Mutating a minibinder against CRE-CLEC-178

The target is the CRE-CLEC-178 protein from Rhabditida.

Target sequence: MWIPAENVCRSMGGHLASIKDESENLFVHKLRKKSNVWIGLNKLNDTFQVYKWSDGTEADYLNWDSSQPNEPEVDCAYMAFHQEQRGTWFDYGCREMLPQFFVCELPMP

Starting binder sequence: QKYTKKEMKEIIKETLKRVKRILEKMGLEDEEEIEELLEDIRAYLLNKLNKSEDEDAEYDPSDLNVKIMMALQ

The predicted pose of the binder on its target:
């Protein structure tokens, strides 16, 4: 589930990963053990239904998969494993039990 | 506050020590897995620094961050 994953990242002093450009997207995609991962993109409890990163920053760079987002009732997102290694994103329910993997970001000291 | 490339390399080194302690505290016991994660982080951060050939360039640590893949139990 997305919220427990964000809480683990916060316990380390960080958040679920924000992705600010293509270079970061490729790096996050490379970290995966061939599995989908939660990322910090969400519109959970957002009055205006606007996606933002869990660190509070705007989501200016976007790498949604084709036709995504496509489920207006879901509020979270994951990065999908692709054999083509494009690391595109899908909208998803924040209470879904899978994926079990997630990426945290931590600030430098 | 801004730092030189040399100073940033020392900050990266200390950050990796901190990340290792965090991973161990969270129960990751496989030393090979820990070292793989740390090497991936190190390579990424050094690649970001080495893109500039200007040895006089200054860096803000807040422009860099550490990405760590985790699993829920």

All structures here are predicted, and every binding outcome is calculated from them rather than measured.

Trial 1 changes binder asparagine 65 to alanine and isoleucine 68 to valine, and predicted affinity decreases. Both sit in the binder's strand, which pairs with a target strand. Ile68 makes a backbone hydrogen bond with target Cys104 and packs against Leu106, whereas the shorter valine only grazes them. Position 65 makes little contact either way, so position 68 is the likelier cause, although the pair cannot be separated.

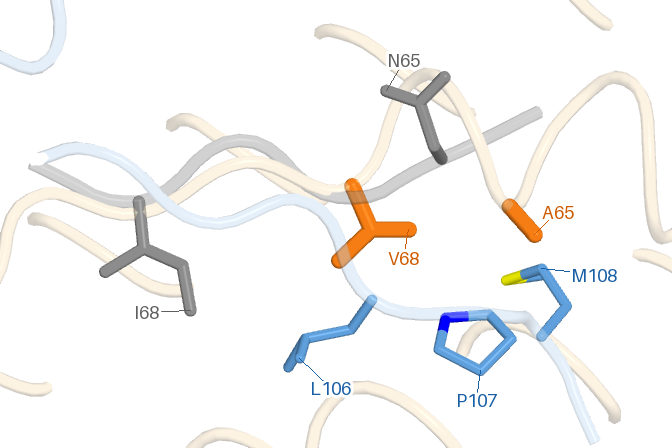
Isoleucine 68 to valine and asparagine 65 to alanine, with old side chains gray, new ones orange, and target Leu106, Pro107 and Met108 blue. Here and below, any dashes link polar atoms that lie close in one sampled model; a bond that most other predictions lack is treated as absent in the text.

Trial 2, valine 66 to glycine, is disfavored by the calculation. The valine backbone hydrogen-bonds to target Leu106, and with glycine the binder has no reliable placement. Glycine could make the same bond, but its flexibility probably destabilizes the strand.

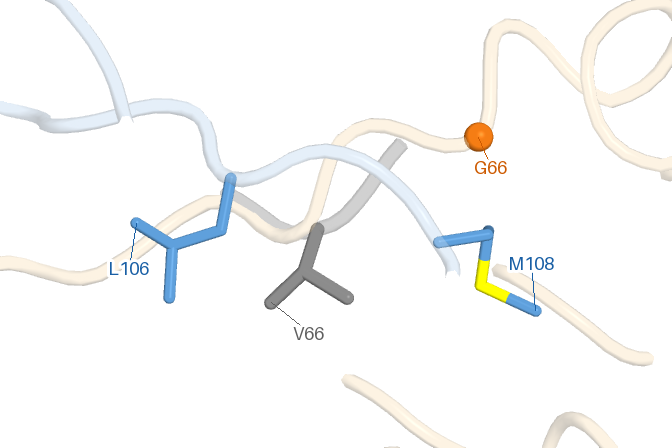
Valine 66 to glycine, beside target Leu106 and Met108.

In trial 3, isoleucine 22 to phenylalanine is predicted to bind worse. Ile22, in the binder's first helix, rests against target Met12. A rigid ring may be too bulky there, but the modelled complex is too uncertain to tell.

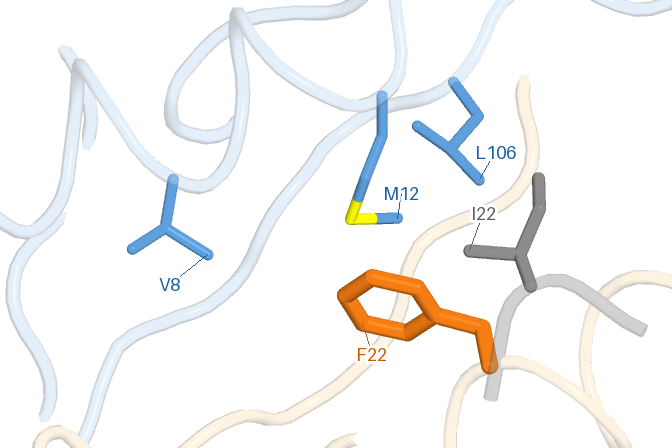
Isoleucine 22 to phenylalanine, with target Val8, Met12 and Leu106.

Trial 4 takes methionine 8 to isoleucine and is predicted to be damaging. This first-helix methionine only brushes target Met108, yet the variant cannot be placed with confidence. So faint a contact does not explain the result.

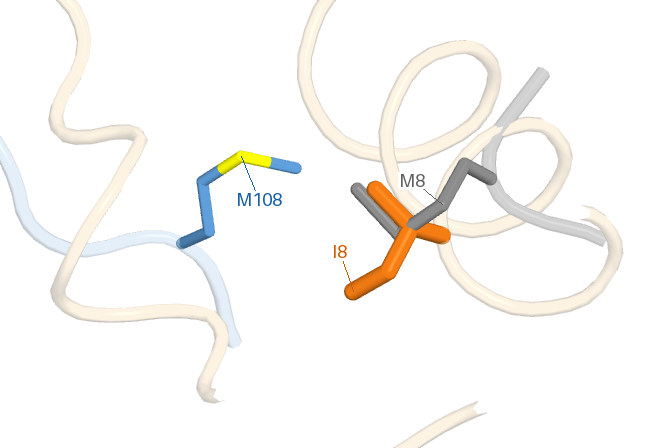
Methionine 8 to isoleucine, near target Met108.

Trial 5 combines leucine 64 to isoleucine with leucine 72 to tryptophan, and predicted affinity decreases. These loop positions flank the binder's strand. Ile64 sits more firmly on target Met108, while Trp72 keeps the leucine's contacts with target Pro4, Ala5, Gln100 and Phe102 and reaches Val8. Elsewhere, however, binder Met26 leaves target Met12 and binder Lys67 leaves target Ala17, so the added packing may come at a cost to the wider fit.

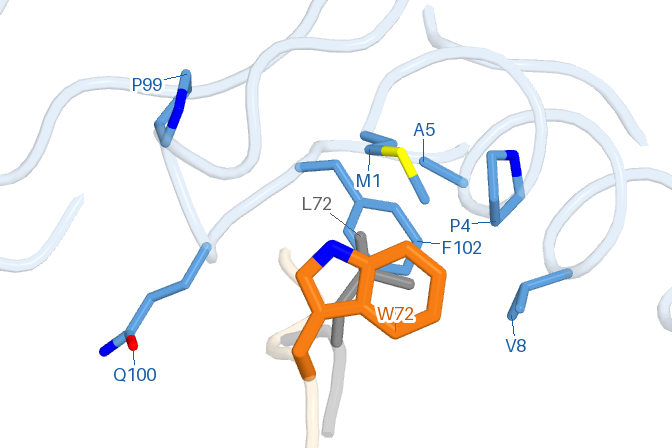
Leucine 72 to tryptophan, among target Pro4, Ala5, Val8, Gln100 and Phe102.

Trial 6, tyrosine 44 to arginine with leucine 64 to valine, is inferior by the score. Tyr44, in the second helix, lies against target Phe27, while Leu64 hardly reaches target Met108. Losing the aromatic pairing is a plausible cause, but with two mutations and no dependable pose that remains a guess.

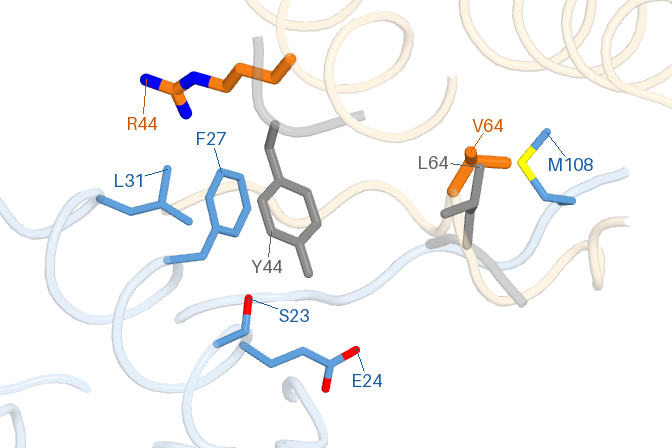
Tyrosine 44 to arginine and leucine 64 to valine, with target Glu24, Phe27, Leu31 and Met108.

Trial 7 changes leucine 72 to isoleucine, which the calculation disfavors. The backbone bond to target Gln100 and the packing against Ala5 and Phe102 survive, but the contact with Pro4 goes. Branching closer to the backbone seems to suit this spot less well.

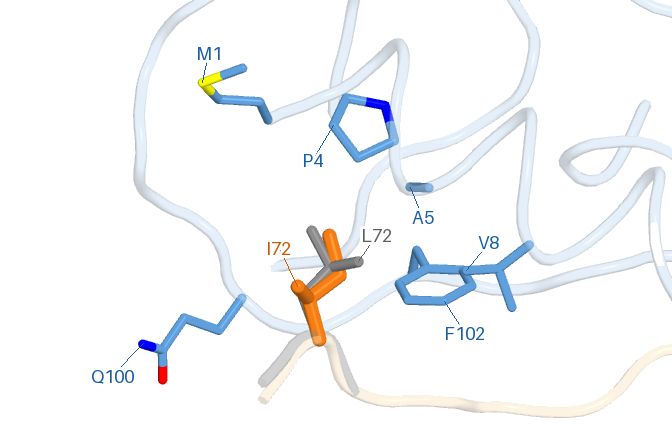
Leucine 72 to isoleucine, with target Pro4, Ala5, Gln100 and Phe102.

In trial 8, lysine 67 goes to phenylalanine, and predicted affinity increases. From the binder's strand, the lysine forms salt bridges with target Glu24 and Glu105 and a hydrogen bond to the Ser18 backbone, while lying against Ala17, Phe27 and Val28. Phenylalanine gives up the polar bonds, keeps the packing and extends it to Glu24 and Val103. The site apparently behaves as a hydrophobic pocket with an acidic rim. That rim finds other partners, as binder Lys48 pairs with Glu24 and binder Asn65 hydrogen-bonds to Glu105. This variant replaces the starting design as the baseline.

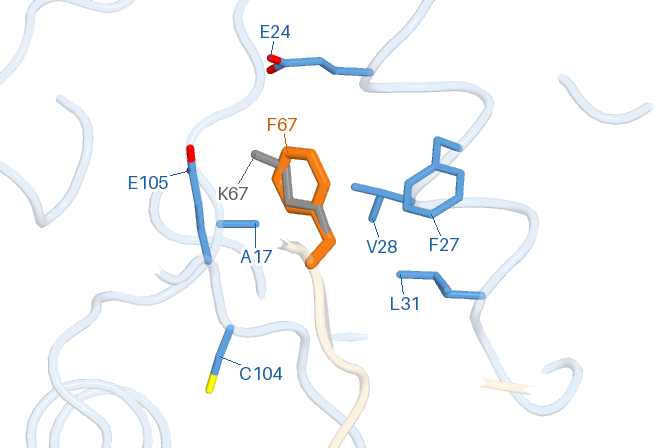
Lysine 67 to phenylalanine, among target Ala17, Glu24, Phe27, Val28 and Glu105.

Trial 9 pairs valine 66 to arginine with isoleucine 68 to tryptophan and is predicted to bind far worse. The original backbone bonds from these positions to target Leu106 and Cys104 disappear as the binder shifts. Arg66 reaches target Glu24 and Glu105 but also approaches the like-charged Lys20. Trp68 takes over the pocket that held binder Phe67, which now bonds to target Leu106. The strand appears to have slipped out of register.

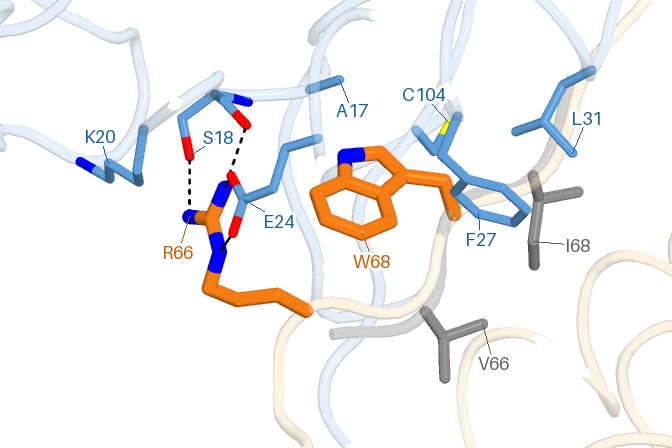
Isoleucine 68 to tryptophan and valine 66 to arginine, with target Ala17, Lys20, Glu24 and Phe27.

Trial 10, leucine 37 to glutamine, is far superior by the score. The leucine, in the second helix, has no consistent target contact, whereas glutamine lies against target Leu31. Binder Asp40 gains a salt bridge to target Lys30, and binder Ile11 and Val66 settle onto target Met108, though some other first-helix contacts are lost. The new local contact seems small for such an effect, so the helices may be seating better overall. The mutation joins Phe67 in the baseline.

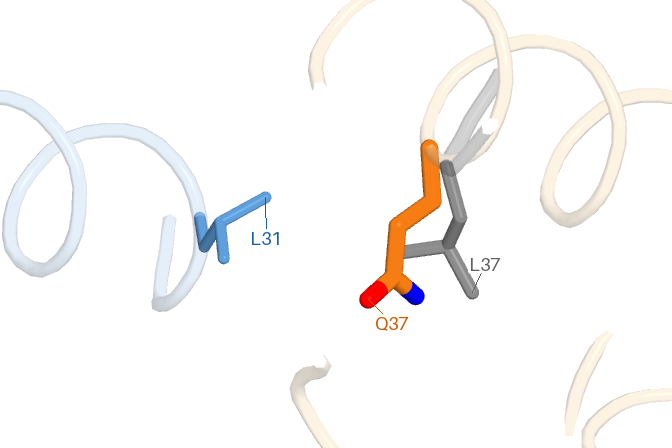
Leucine 37 to glutamine, beside target Leu31.

With isoleucine 12 to aspartate in trial 11, predicted affinity decreases sharply. Ile12, in the first helix, only skims target Met108, and aspartate makes no lasting contact. Binder Met70 also leaves target Cys104, but the contacts hardly account for so large a drop. A charge here may disturb the binder's own hydrophobic packing.

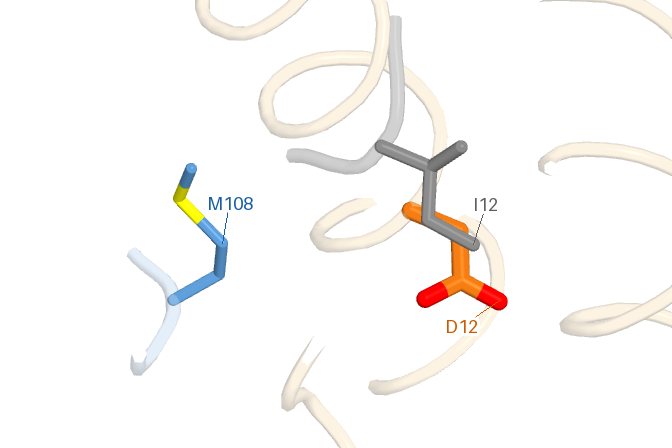
Isoleucine 12 to aspartate, near target Met108.

Trial 12 makes isoleucine 12 to alanine together with isoleucine 68 to asparagine, and is predicted to be very damaging. Ala12 loses the faint contact with target Met108, from which binder Thr15 and Val66 also withdraw. Asn68 keeps the backbone bond to target Cys104 but no longer packs against Leu106. Both mutations remove hydrophobic bulk, and either could be responsible.

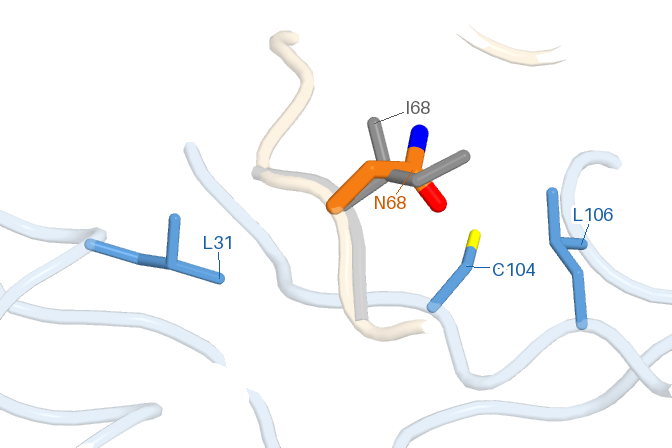
Isoleucine 68 to asparagine, with target Leu31, Cys104 and Leu106.

Trial 13 returns phenylalanine 67 to lysine, and the variant is predicted to bind worse. The salt bridges to target Glu24 and Glu105 come back, but the packing against Val103 goes, and binder Ile68 comes off target Leu106. As in trial 8, filling this pocket seems worth more than pairing charges at its edge.

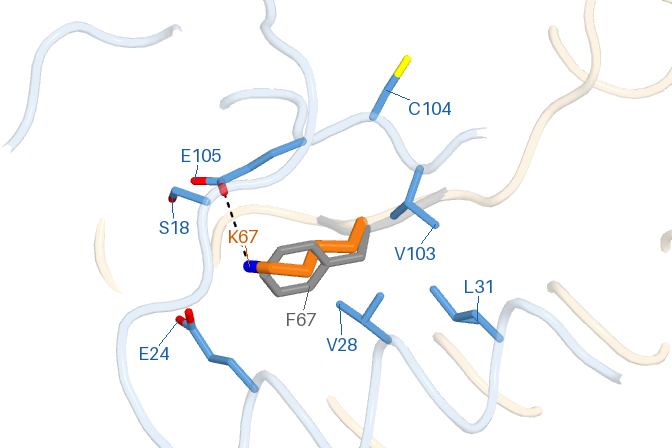
Phenylalanine 67 to lysine, with target Glu24, Val28, Val103 and Glu105.

The calculation disfavors trial 14, aspartate 40 to histidine with phenylalanine 67 to methionine. His40 still touches target Lys30 but cannot replace the salt bridge, and another between binder Glu36 and target Lys33 is lost too. Met67 stays in the pocket without the ring's contacts to target Val28 and Val103. Weaker charge pairing and looser packing may both contribute.

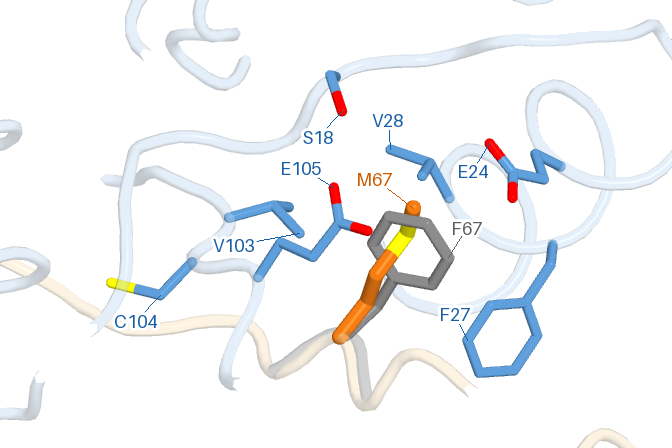
Phenylalanine 67 to methionine, with target Glu24, Phe27, Val28 and Val103.

Trial 15, methionine 70 to tryptophan, is far inferior by the score. From the strand, Met70 fits among target Val8, Met12, Phe102 and Cys104. Tryptophan retains Met12 and Phe102, including the backbone bond to the latter, but loses the others. The salt bridge to target Lys30 and the Met108 packing gained in trial 10 also vanish, suggesting that the large ring changes how the whole binder sits.

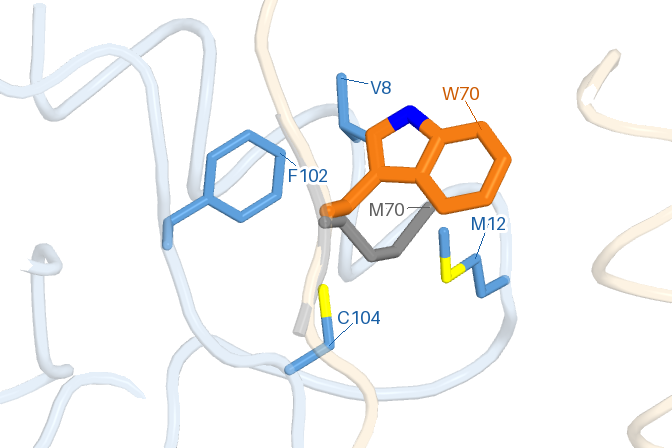
Methionine 70 to tryptophan, among target Val8, Met12, Phe102 and Cys104.

Trial 16 changes asparagine 65 to serine and methionine 70 to leucine, and is predicted to be advantageous. Serine preserves the asparagine's hydrogen bond to target Glu105. Leucine keeps the same partners that tryptophan did, so losing Val8 and Cys104 is unlikely to explain trial 15 by itself. Binder Met69 now also reaches target Val37. Compact side chains may let the strand settle better, though neither mutation can be credited alone. Both enter the baseline.

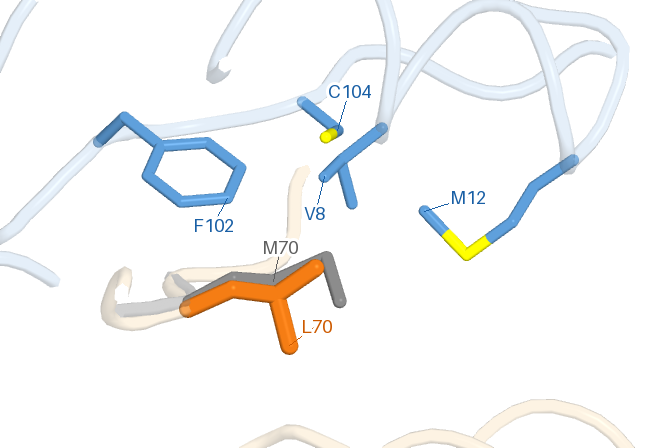
Methionine 70 to leucine, among target Val8, Met12, Phe102 and Cys104.

Trial 17, glutamate 39 to asparagine with leucine 72 to glutamine, is predicted to be tolerated, with essentially no change. Position 39, in the second helix, has no stable target contact in either form. Gln72 loses target Pro4 but keeps Ala5, Phe102 and the Gln100 backbone bond, and new hydrogen bonds to the Met1 backbone and Gln100 may compensate. The baseline stays as it is.

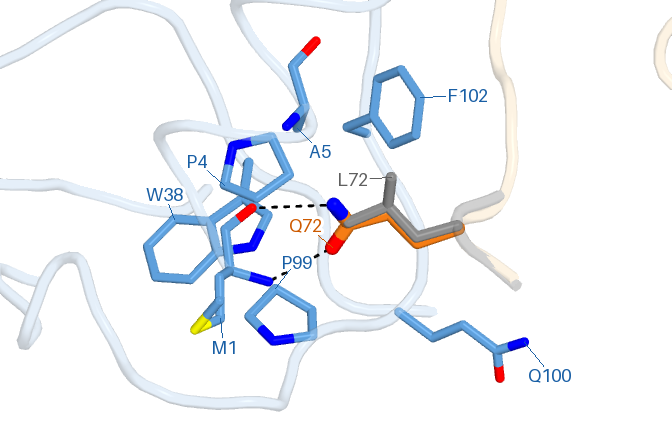
Leucine 72 to glutamine, with target Met1, Pro4, Ala5, Gln100 and Phe102.

The best design overall comes from trial 16. It carries Gln37, Ser65, Phe67 and Leu70, has a confidently modelled interface, and is predicted to bind far better than the starting design.

Final binder sequence: QKYTKKEMKEIIKETLKRVKRILEKMGLEDEEEIEEQLEDIRAYLLNKLNKSEDEDAEYDPSDLSVFIMLALQ

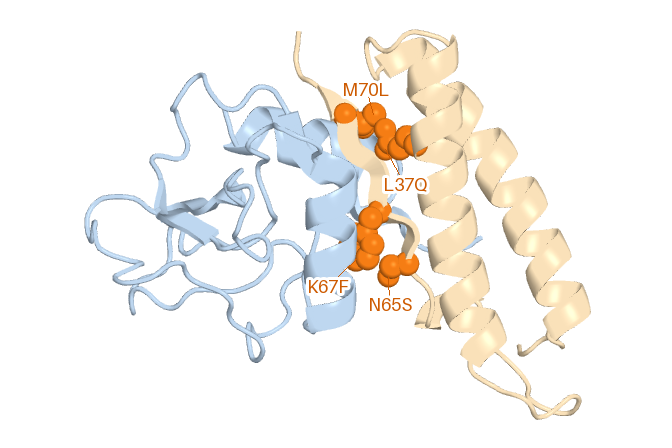
The whole final complex, with the target pale blue, the binder pale orange, and side chains that differ from the start as orange spheres.

For this target, the predictions favor a binder strand held in register, with positions 66, 68, 70 and 72 making backbone bonds to target Leu106, Cys104, Phe102 and Gln100, respectively. Along it they prefer valine at 66, isoleucine at 68, and phenylalanine at 67 to fill the pocket formed by target Ala17, Phe27, Val28 and Val103. A small hydrogen-bonding residue at 65 together with leucine at 70 is favored, while binder Met69 and Ala71, never varied, cover target Phe101. Position 72 accepts leucine or, apparently, glutamine. In the binder's helices, the predictions strongly favor glutamine over leucine at 37, and support keeping aspartate at 40 opposite target Lys30, tyrosine at 44 against target Phe27, and isoleucines at 12 and 22.

The calculations argue against glycine at 66, lysine at 67 despite the nearby acids, tryptophan at 70, isoleucine at 8 or 72, aspartate at 12, and large side chains placed together at 66 and 68, which appear to pull the strand out of register.